User: The target is a SinR family protein from Gammaproteobacteria, possibly a single domain of it.

Target sequence: MKVYQINYDLRNQRDYERLHEKIQSLGNWAHVLNSCWIIESNMTAAQIRNALAAVMDHDDGLLVTRLTGEAAWDNLDQDGTLNSWLKSTLSNAA

Starting nanobody, numbered sequentially along the chain: QVQLVESGGGLVQAGGSLRLSCAASRRLIAIDYSAWFRQAPGKEREFVAKIKYFSGSTTYGDSVKGRFTISRDNAEYLVYLQMDSLKPEDTAVYYCAAYRLVFSRNPNPGFNYWGQGTQVTVSS

The predicted pose of the binder on its target:
Amino acid sequence: MKVYQINYDLRNQRDYERLHEKIQSLGNWAHVLNSCWIIESNMTAAQIRNALAAVMDHDDGLLVTRLTGEAAWDNLDQDGTLNSWLKSTLSNAA
Amino acid sequence: QVQLVESGGGLVQAGGSLRLSCAASRRLIAIDYSAWFRQAPGKEREFVAKIKYFSGSTTYGDSVKGRFTISRDNAEYLVYLQMDSLKPEDTAVYYCAAYRLVFSRNPNPGFNYWGQGTQVTVSS
Repeated sequence: MKVYQINYDLRNQRDYERLHEKIQSLGNWAHVLNSCWIIESNMTAAQIRNALAAVMDHDDGLLVTRLTGEAAWDNLDQDGTLNSWLKSTLSNAA
Repeated sequence: QVQLVESGGGLVQAGGSLRLSCAASRRLIAIDYSAWFRQAPGKEREFVAKIKYFSGSTTYGDSVKGRFTISRDNAEYLVYLQMDSLKPEDTAVYYCAAYRLVFSRNPNPGFNYWGQGTQVTVSS
């Protein structure tokens, strides 16, 4: 199972709901910042990009990056549950 | 911990208007929904309105449809409730709430953040 970070920049903000639903369909996921998600998936980065681009506008920005597991973060866990998810998920990245 | 704080409540005559505001003690991240609930003395808490934070899509309780408008500030955090054509039946403590579904296995799918409430009293 590969771990990816997904970042985007929606210029028209037309279809956040479709994009969010598509990301959630791709695998086990966390919504860590407004425009930043982490997912577990067996797909390649290019396959993930193609799936997401299909519900985005031509002029939107999209970056899909495979993670190696080393990470540091601050002020993401506002309800006390995300830190455990991140530690567990990123420990499985390779 | 993030706390929500309501403001703008008070006493108003029937037919009047009020605008409630909801702010967070620190900037909220990745909020899915913001909502307003209300509770009158001796009654259960009633859903008033909710907004999908990113899309702006809104849903209203039947008793307030057409009179109340929920909105949000995409840049910073705030949710507003514009209340028009107020009736004595709208008298209640109004609560702001927010929901963040942080990850796919989140065991607590209900609203995560709640305010302390602000009193709205509508006199005849």

Model: Every structure here is modeled, and every verdict on binding is a prediction drawn from a computed interface, with nothing measured.

User: What does R100S+S104I+Y113F do to the nanobody's CDR3?

Model: It scores below the starting design, our baseline. It removes a positive charge and both hydroxyls, but neither design docks reliably, so no lost contact can be blamed.

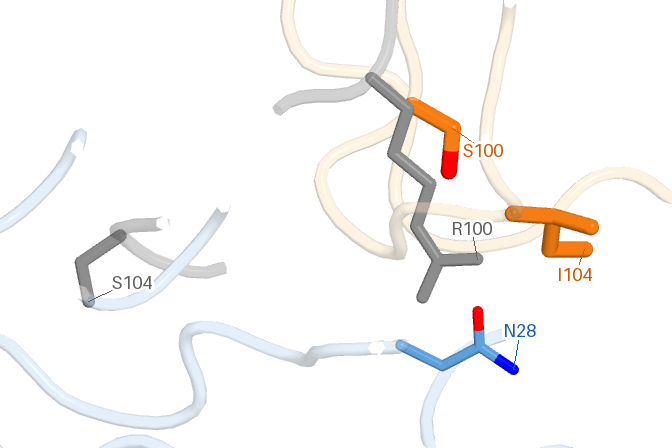
R100S and S104I near target Asn28, with the old binder laid onto the new pose; old side chains are gray, new ones orange and target residues blue. Each close-up shows one of several predicted models, with close polar atoms joined by dashes; the discussion ignores those that don't recur across predictions.

User: And L28Q+R100T+S104T?

Model: This mutant is inferior by the score. Threonine keeps a hydroxyl at binder position 104, while CDR1 becomes more polar and Arg100 goes. Its placement is too uncertain to explain the drop.

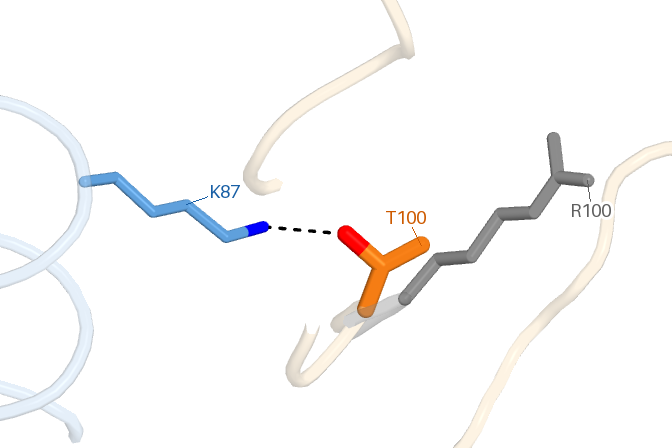
R100T near target Lys87, with the old binder overlaid on the new pose.

User: What about F54H+S104A?

Model: It falls below the baseline. The binder's CDR2 gets a more polar ring and its CDR3 loses a hydroxyl, with no dependable pose to show which matters.

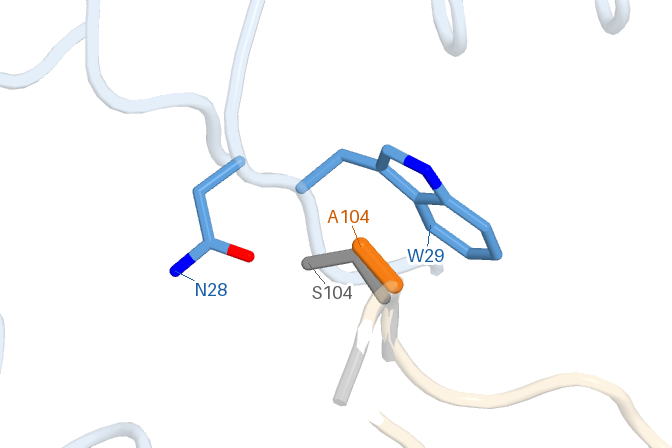
S104A beside target Asn28 and Trp29.

User: How does I29A+S104G+N112G fare?

Model: By the score, it is inferior. Smaller side chains offer less surface and glycines may loosen CDR3, though that is only an inference without a settled interface.

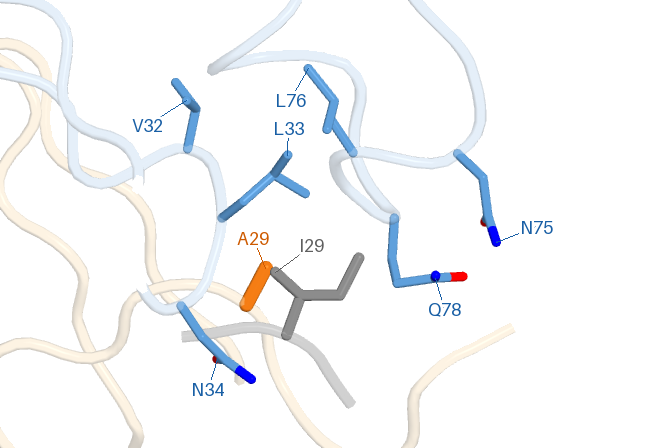
I29A with target Val32, Leu33, Asn34 and Gln78.

User: Take A30T+R100I+F103Y.

Model: That scores below the baseline too. Binder positions 30 and 103 gain hydroxyls and position 100 turns hydrophobic. The docking remains unresolved, so their effects cannot be read.

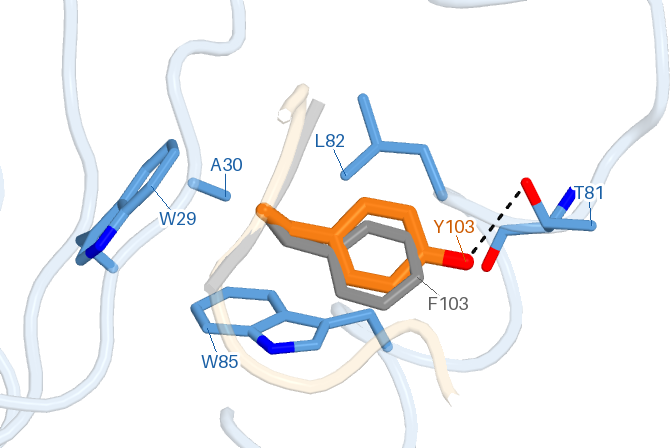
F103Y among target Trp29, Ala30, Thr81, Leu82 and Trp85.

User: What happens with F54D+V102S?

Model: The result is inferior to the baseline. Hydrophobic side chains in CDR2 and CDR3 become polar, which may remove useful packing surface, but there are no trustworthy contacts to check.

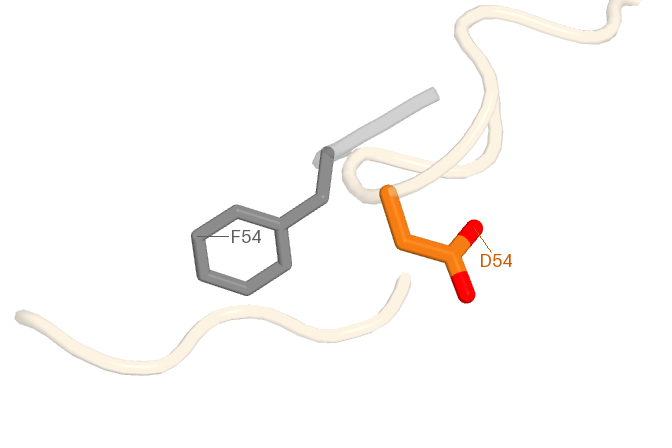
F54D, with the old binder overlaid on the new pose and no target residue close enough to draw.

User: And I31V+Y33E+R100E?

Model: It scores below the baseline. The binder becomes markedly more negative, and its position stays uncertain. Every mutant so far that replaces Arg100 is inferior, though always with other substitutions alongside.

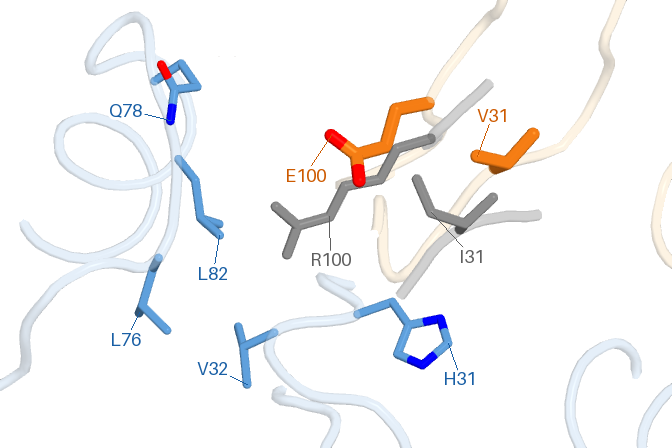
R100E and I31V with target His31, Val32, Leu76, Gln78 and Leu82.

User: What does I29Y+K52T give?

Model: It is about level with the baseline, which stays. A larger ring in CDR1 and a lost charge in CDR2 leave the docking just as unclear.

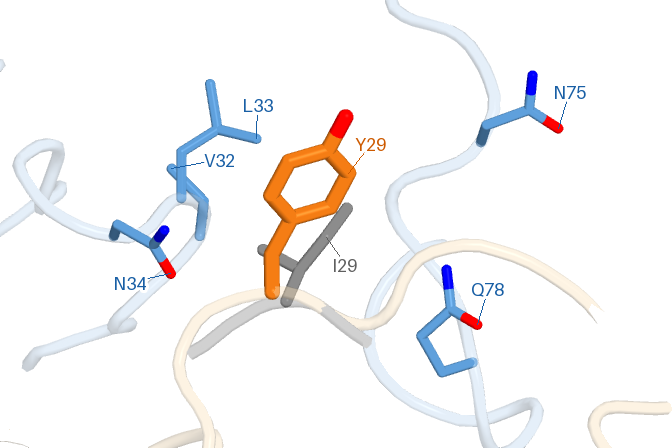
I29Y near target Val32, Leu33, Asn34 and Gln78.

User: How about I29V+L101F?

Model: The score is essentially unchanged, so neither substitution is kept. Contacts do emerge: binder Val29 rests against target Leu33, and binder Phe101 against target Trp29. These hydrophobic pairings are plausible, yet bring no clear predicted gain.

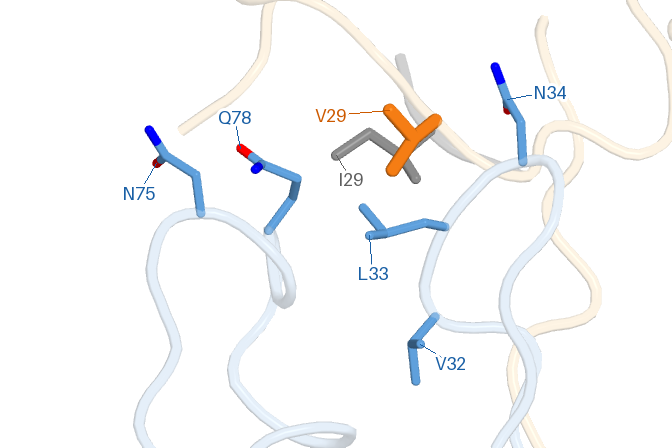
I29V near target Val32, Leu33, Asn34 and Gln78.

User: And S55D+V102F+R105N?

Model: This one is inferior by the score. It adds bulk at binder position 102 and shifts the charge toward negative, but has no reliable pose to reveal a cause.

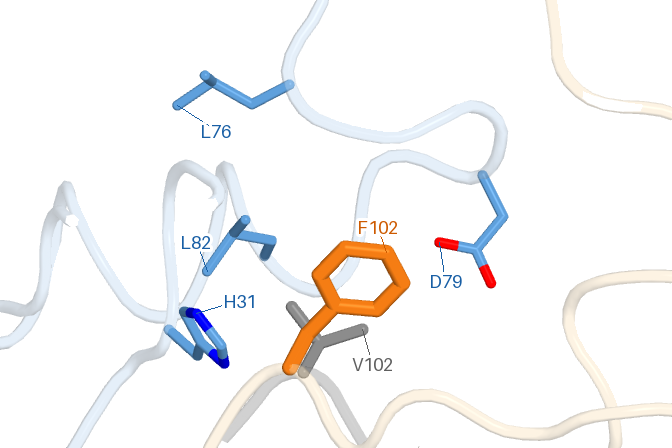
V102F with target His31, Leu76, Asp79 and Leu82.

User: What comes of I29T+F103I?

Model: It scores above the starting design and becomes the baseline. Where placement was uncertain, binder Thr29 now lies against target Leu33 and Asn34, and binder Ile103 nestles against target Ala30, Thr81 and Trp85. Threonine's methyl and hydroxyl plausibly suit a partly polar patch, while isoleucine suits the largely nonpolar surface between strand and helix. Neither can be credited alone.

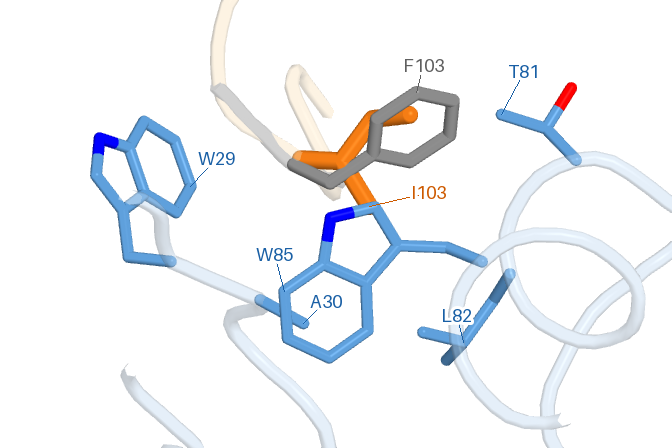
F103I among target Trp29, Ala30, Thr81, Leu82 and Trp85.

User: On that baseline, what does A30V+I31V+V102L do?

Model: It is superior by the score, and all three substitutions carry forward. Binder Leu102 keeps valine's main-chain hydrogen bond with target His31 and its contact with Leu82, and also reaches Thr81. Binder Val30, like the alanine before it, touches target His31 and Leu33 and bonds through its backbone to Asn34. Binder position 31 has no lasting contact either way.

Elsewhere, binder Val2 replaces Tyr113 against target Gln78, and binder Arg100 loses its hydrogen bonds to the backbone of target His31 and Val32. Fuller hydrophobic packing may outweigh that loss.

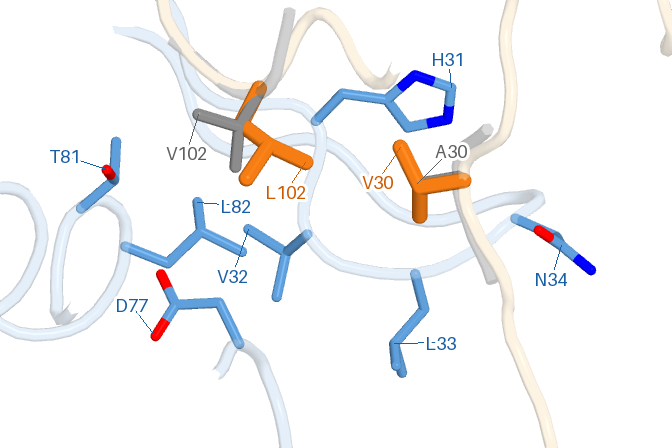
V102L and A30V with target His31, Leu33, Asn34, Thr81 and Leu82.

User: What about F54L+L101V?

Model: It scores far below the baseline. Binder Phe54 sits against target Tyr16, His20, His31 and Asn34, whereas leucine only grazes Glu17. Binder Val101 still meets target Trp29, as leucine does. Binder Lys52 also loses target Glu17, and Arg100 its hydrogen bond to the backbone of target Leu76. The missing ring is the likelier cause, since a flat aromatic suits that cluster of rings, though it is not tested alone.

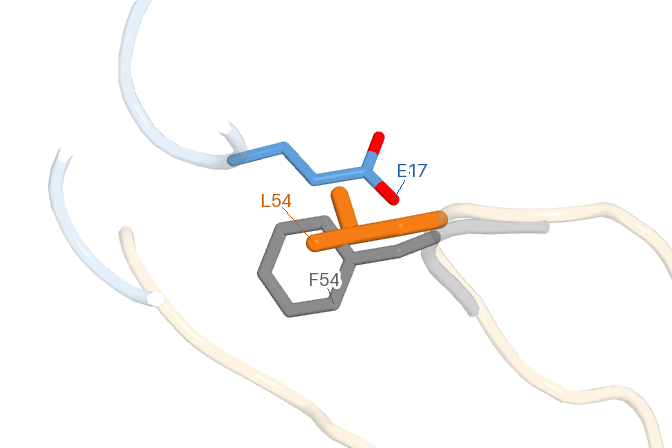
F54L near target Glu17, with the old binder overlaid on the new pose.

User: And L102S+I103V?

Model: The mutant is inferior by the score. Binder Ser102 preserves the main-chain bond with target His31 but gives up leucine's contacts with Thr81 and Leu82. Binder Val103 keeps target Ala30 and Trp85, trading Thr81 for Leu82, and binder Tyr113 takes over from Val2 at target Gln78. The smaller side chains probably cover the target's helix less well.

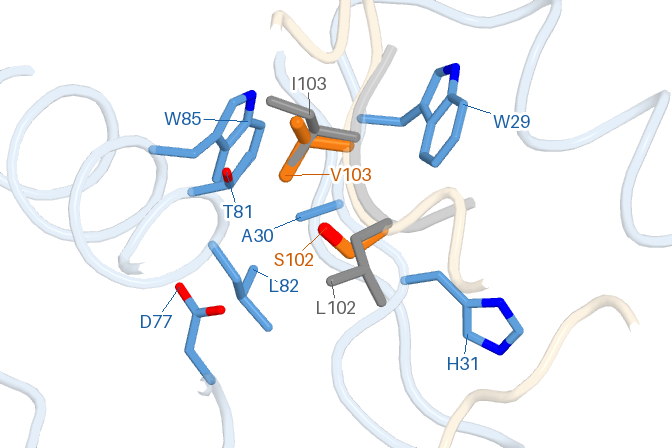
I103V and L102S with target Ala30, His31, Thr81, Leu82 and Trp85.

User: How does I103R+S104N compare?

Model: It comes out below the baseline. Binder Arg103 touches the same target residues as isoleucine. Binder Asn104 retains serine's hydrogen bonds to target Asn28 and the Trp29 backbone, still leans on Trp29, and adds packing against Asn28. Binder Ser55 gains target Glu17, while Leu102 shifts from target Thr81 to Asp77. These contacts hardly explain the drop, though a charge beside target Ala30 and Trp85 may be costly to bury.

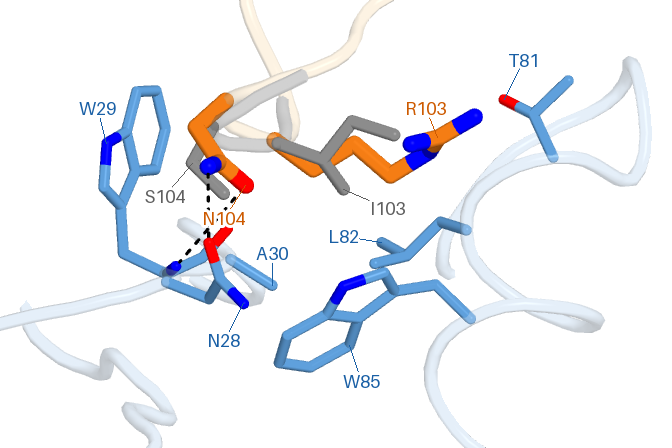
I103R and S104N with target Asn28, Trp29, Ala30, Thr81 and Trp85.

User: What does D32T+S57T do?

Model: It is superior by the score and becomes the baseline. Binder position 32 makes no persistent contact before or after, and Thr57 just brushes target Glu17, where serine has no stable contact. Binder Tyr113 regains target Gln78, while Leu102 loses target Thr81. The contacts leave the gain largely unexplained; removing a negative charge might help against this acidic target, or the loops may be better shaped.

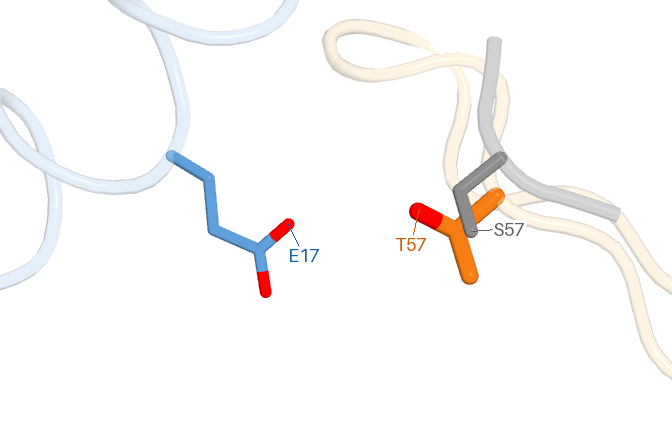
S57T near target Glu17.

User: And V30F+Y113K?

Model: That scores far below the baseline. Binder Phe30 keeps target His31 but loses valine's contact with Leu33 and the backbone bond to Asn34. Binder Lys113 fails to hold target Gln78 as tyrosine does. Losses spread further: binder Val2's backbone bond to target Gln78, Thr29's contact with target Asn34, and Phe54's with target His31. A ring at position 30 may be too bulky and displace its neighbors, although the lysine could share the blame.

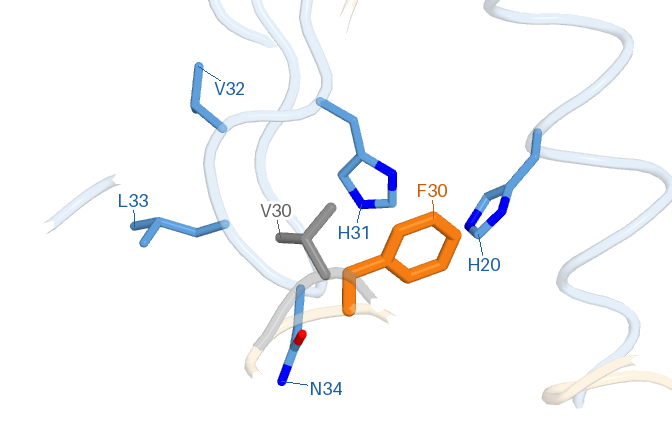
V30F with target His20, His31, Val32, Leu33 and Asn34.

User: What about V30A+I103F+N106S?

Model: By the score, it is inferior to the baseline. Binder Ala30 keeps target His31 and the bond to Asn34 but loses Leu33, which binder Thr29 picks up. Binder Phe103 adds target Leu82 to isoleucine's partners, and position 106 stays free of regular contact. Touching more residues need not mean fitting better, but the cause cannot be assigned to one substitution.

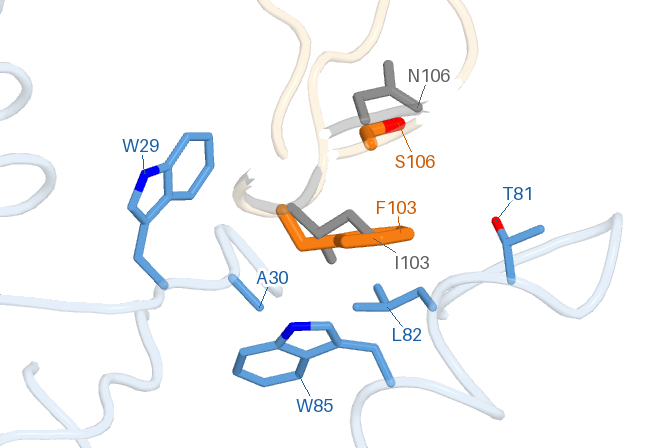
I103F and N106S with target Trp29, Ala30, Thr81, Leu82 and Trp85.

User: Which design is best overall, and what does this target want?

Model: The best carries I29T+A30V+I31V+D32T+S57T+V102L+F103I. It scores far above the start, with moderate confidence in its predicted interface.

Final sequence: QVQLVESGGGLVQAGGSLRLSCAASRRLTVVTYSAWFRQAPGKEREFVAKIKYFSGTTTYGDSVKGRFTISRDNAEYLVYLQMDSLKPEDTAVYYCAAYRLLISRNPNPGFNYWGQGTQVTVSS

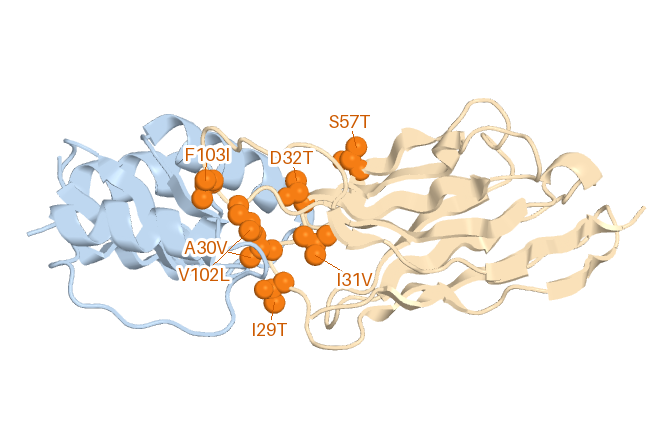
The whole final complex, with the target pale blue, the binder pale orange and side chains that differ from the start as orange spheres.

The predictions favor a CDR3 that pairs its backbone with the target's strand, through binder Leu102 to target His31 and binder Ser104 to target Trp29. Ser104's small polar side chain suits hydrogen bonding near target Asn28 and Trp29. The neighboring side chains are best aliphatic: binder Leu101 against target Trp29, Leu102 against target Leu82, and Ile103 against target Ala30, Thr81 and Trp85.

In CDR1, they favor compact branched residues, with binder Thr29 at target Asn34 and Val30 over target His31 and Leu33. In CDR2, they favor aromatic Phe54 against target Tyr16, His20, His31 and Asn34, with binder Lys52 forming a salt bridge to target Glu17. Binder Arg100 bonds to the backbone of target Leu76, while binder Val2 and Tyr113 both meet target Gln78.

They disfavor losing the ring at binder position 54, a bulky residue at 30, serine at 102, a charge at 103 or 113, and replacing Arg100 or Ser104. Each of these lessons is an inference from substitutions made in combination.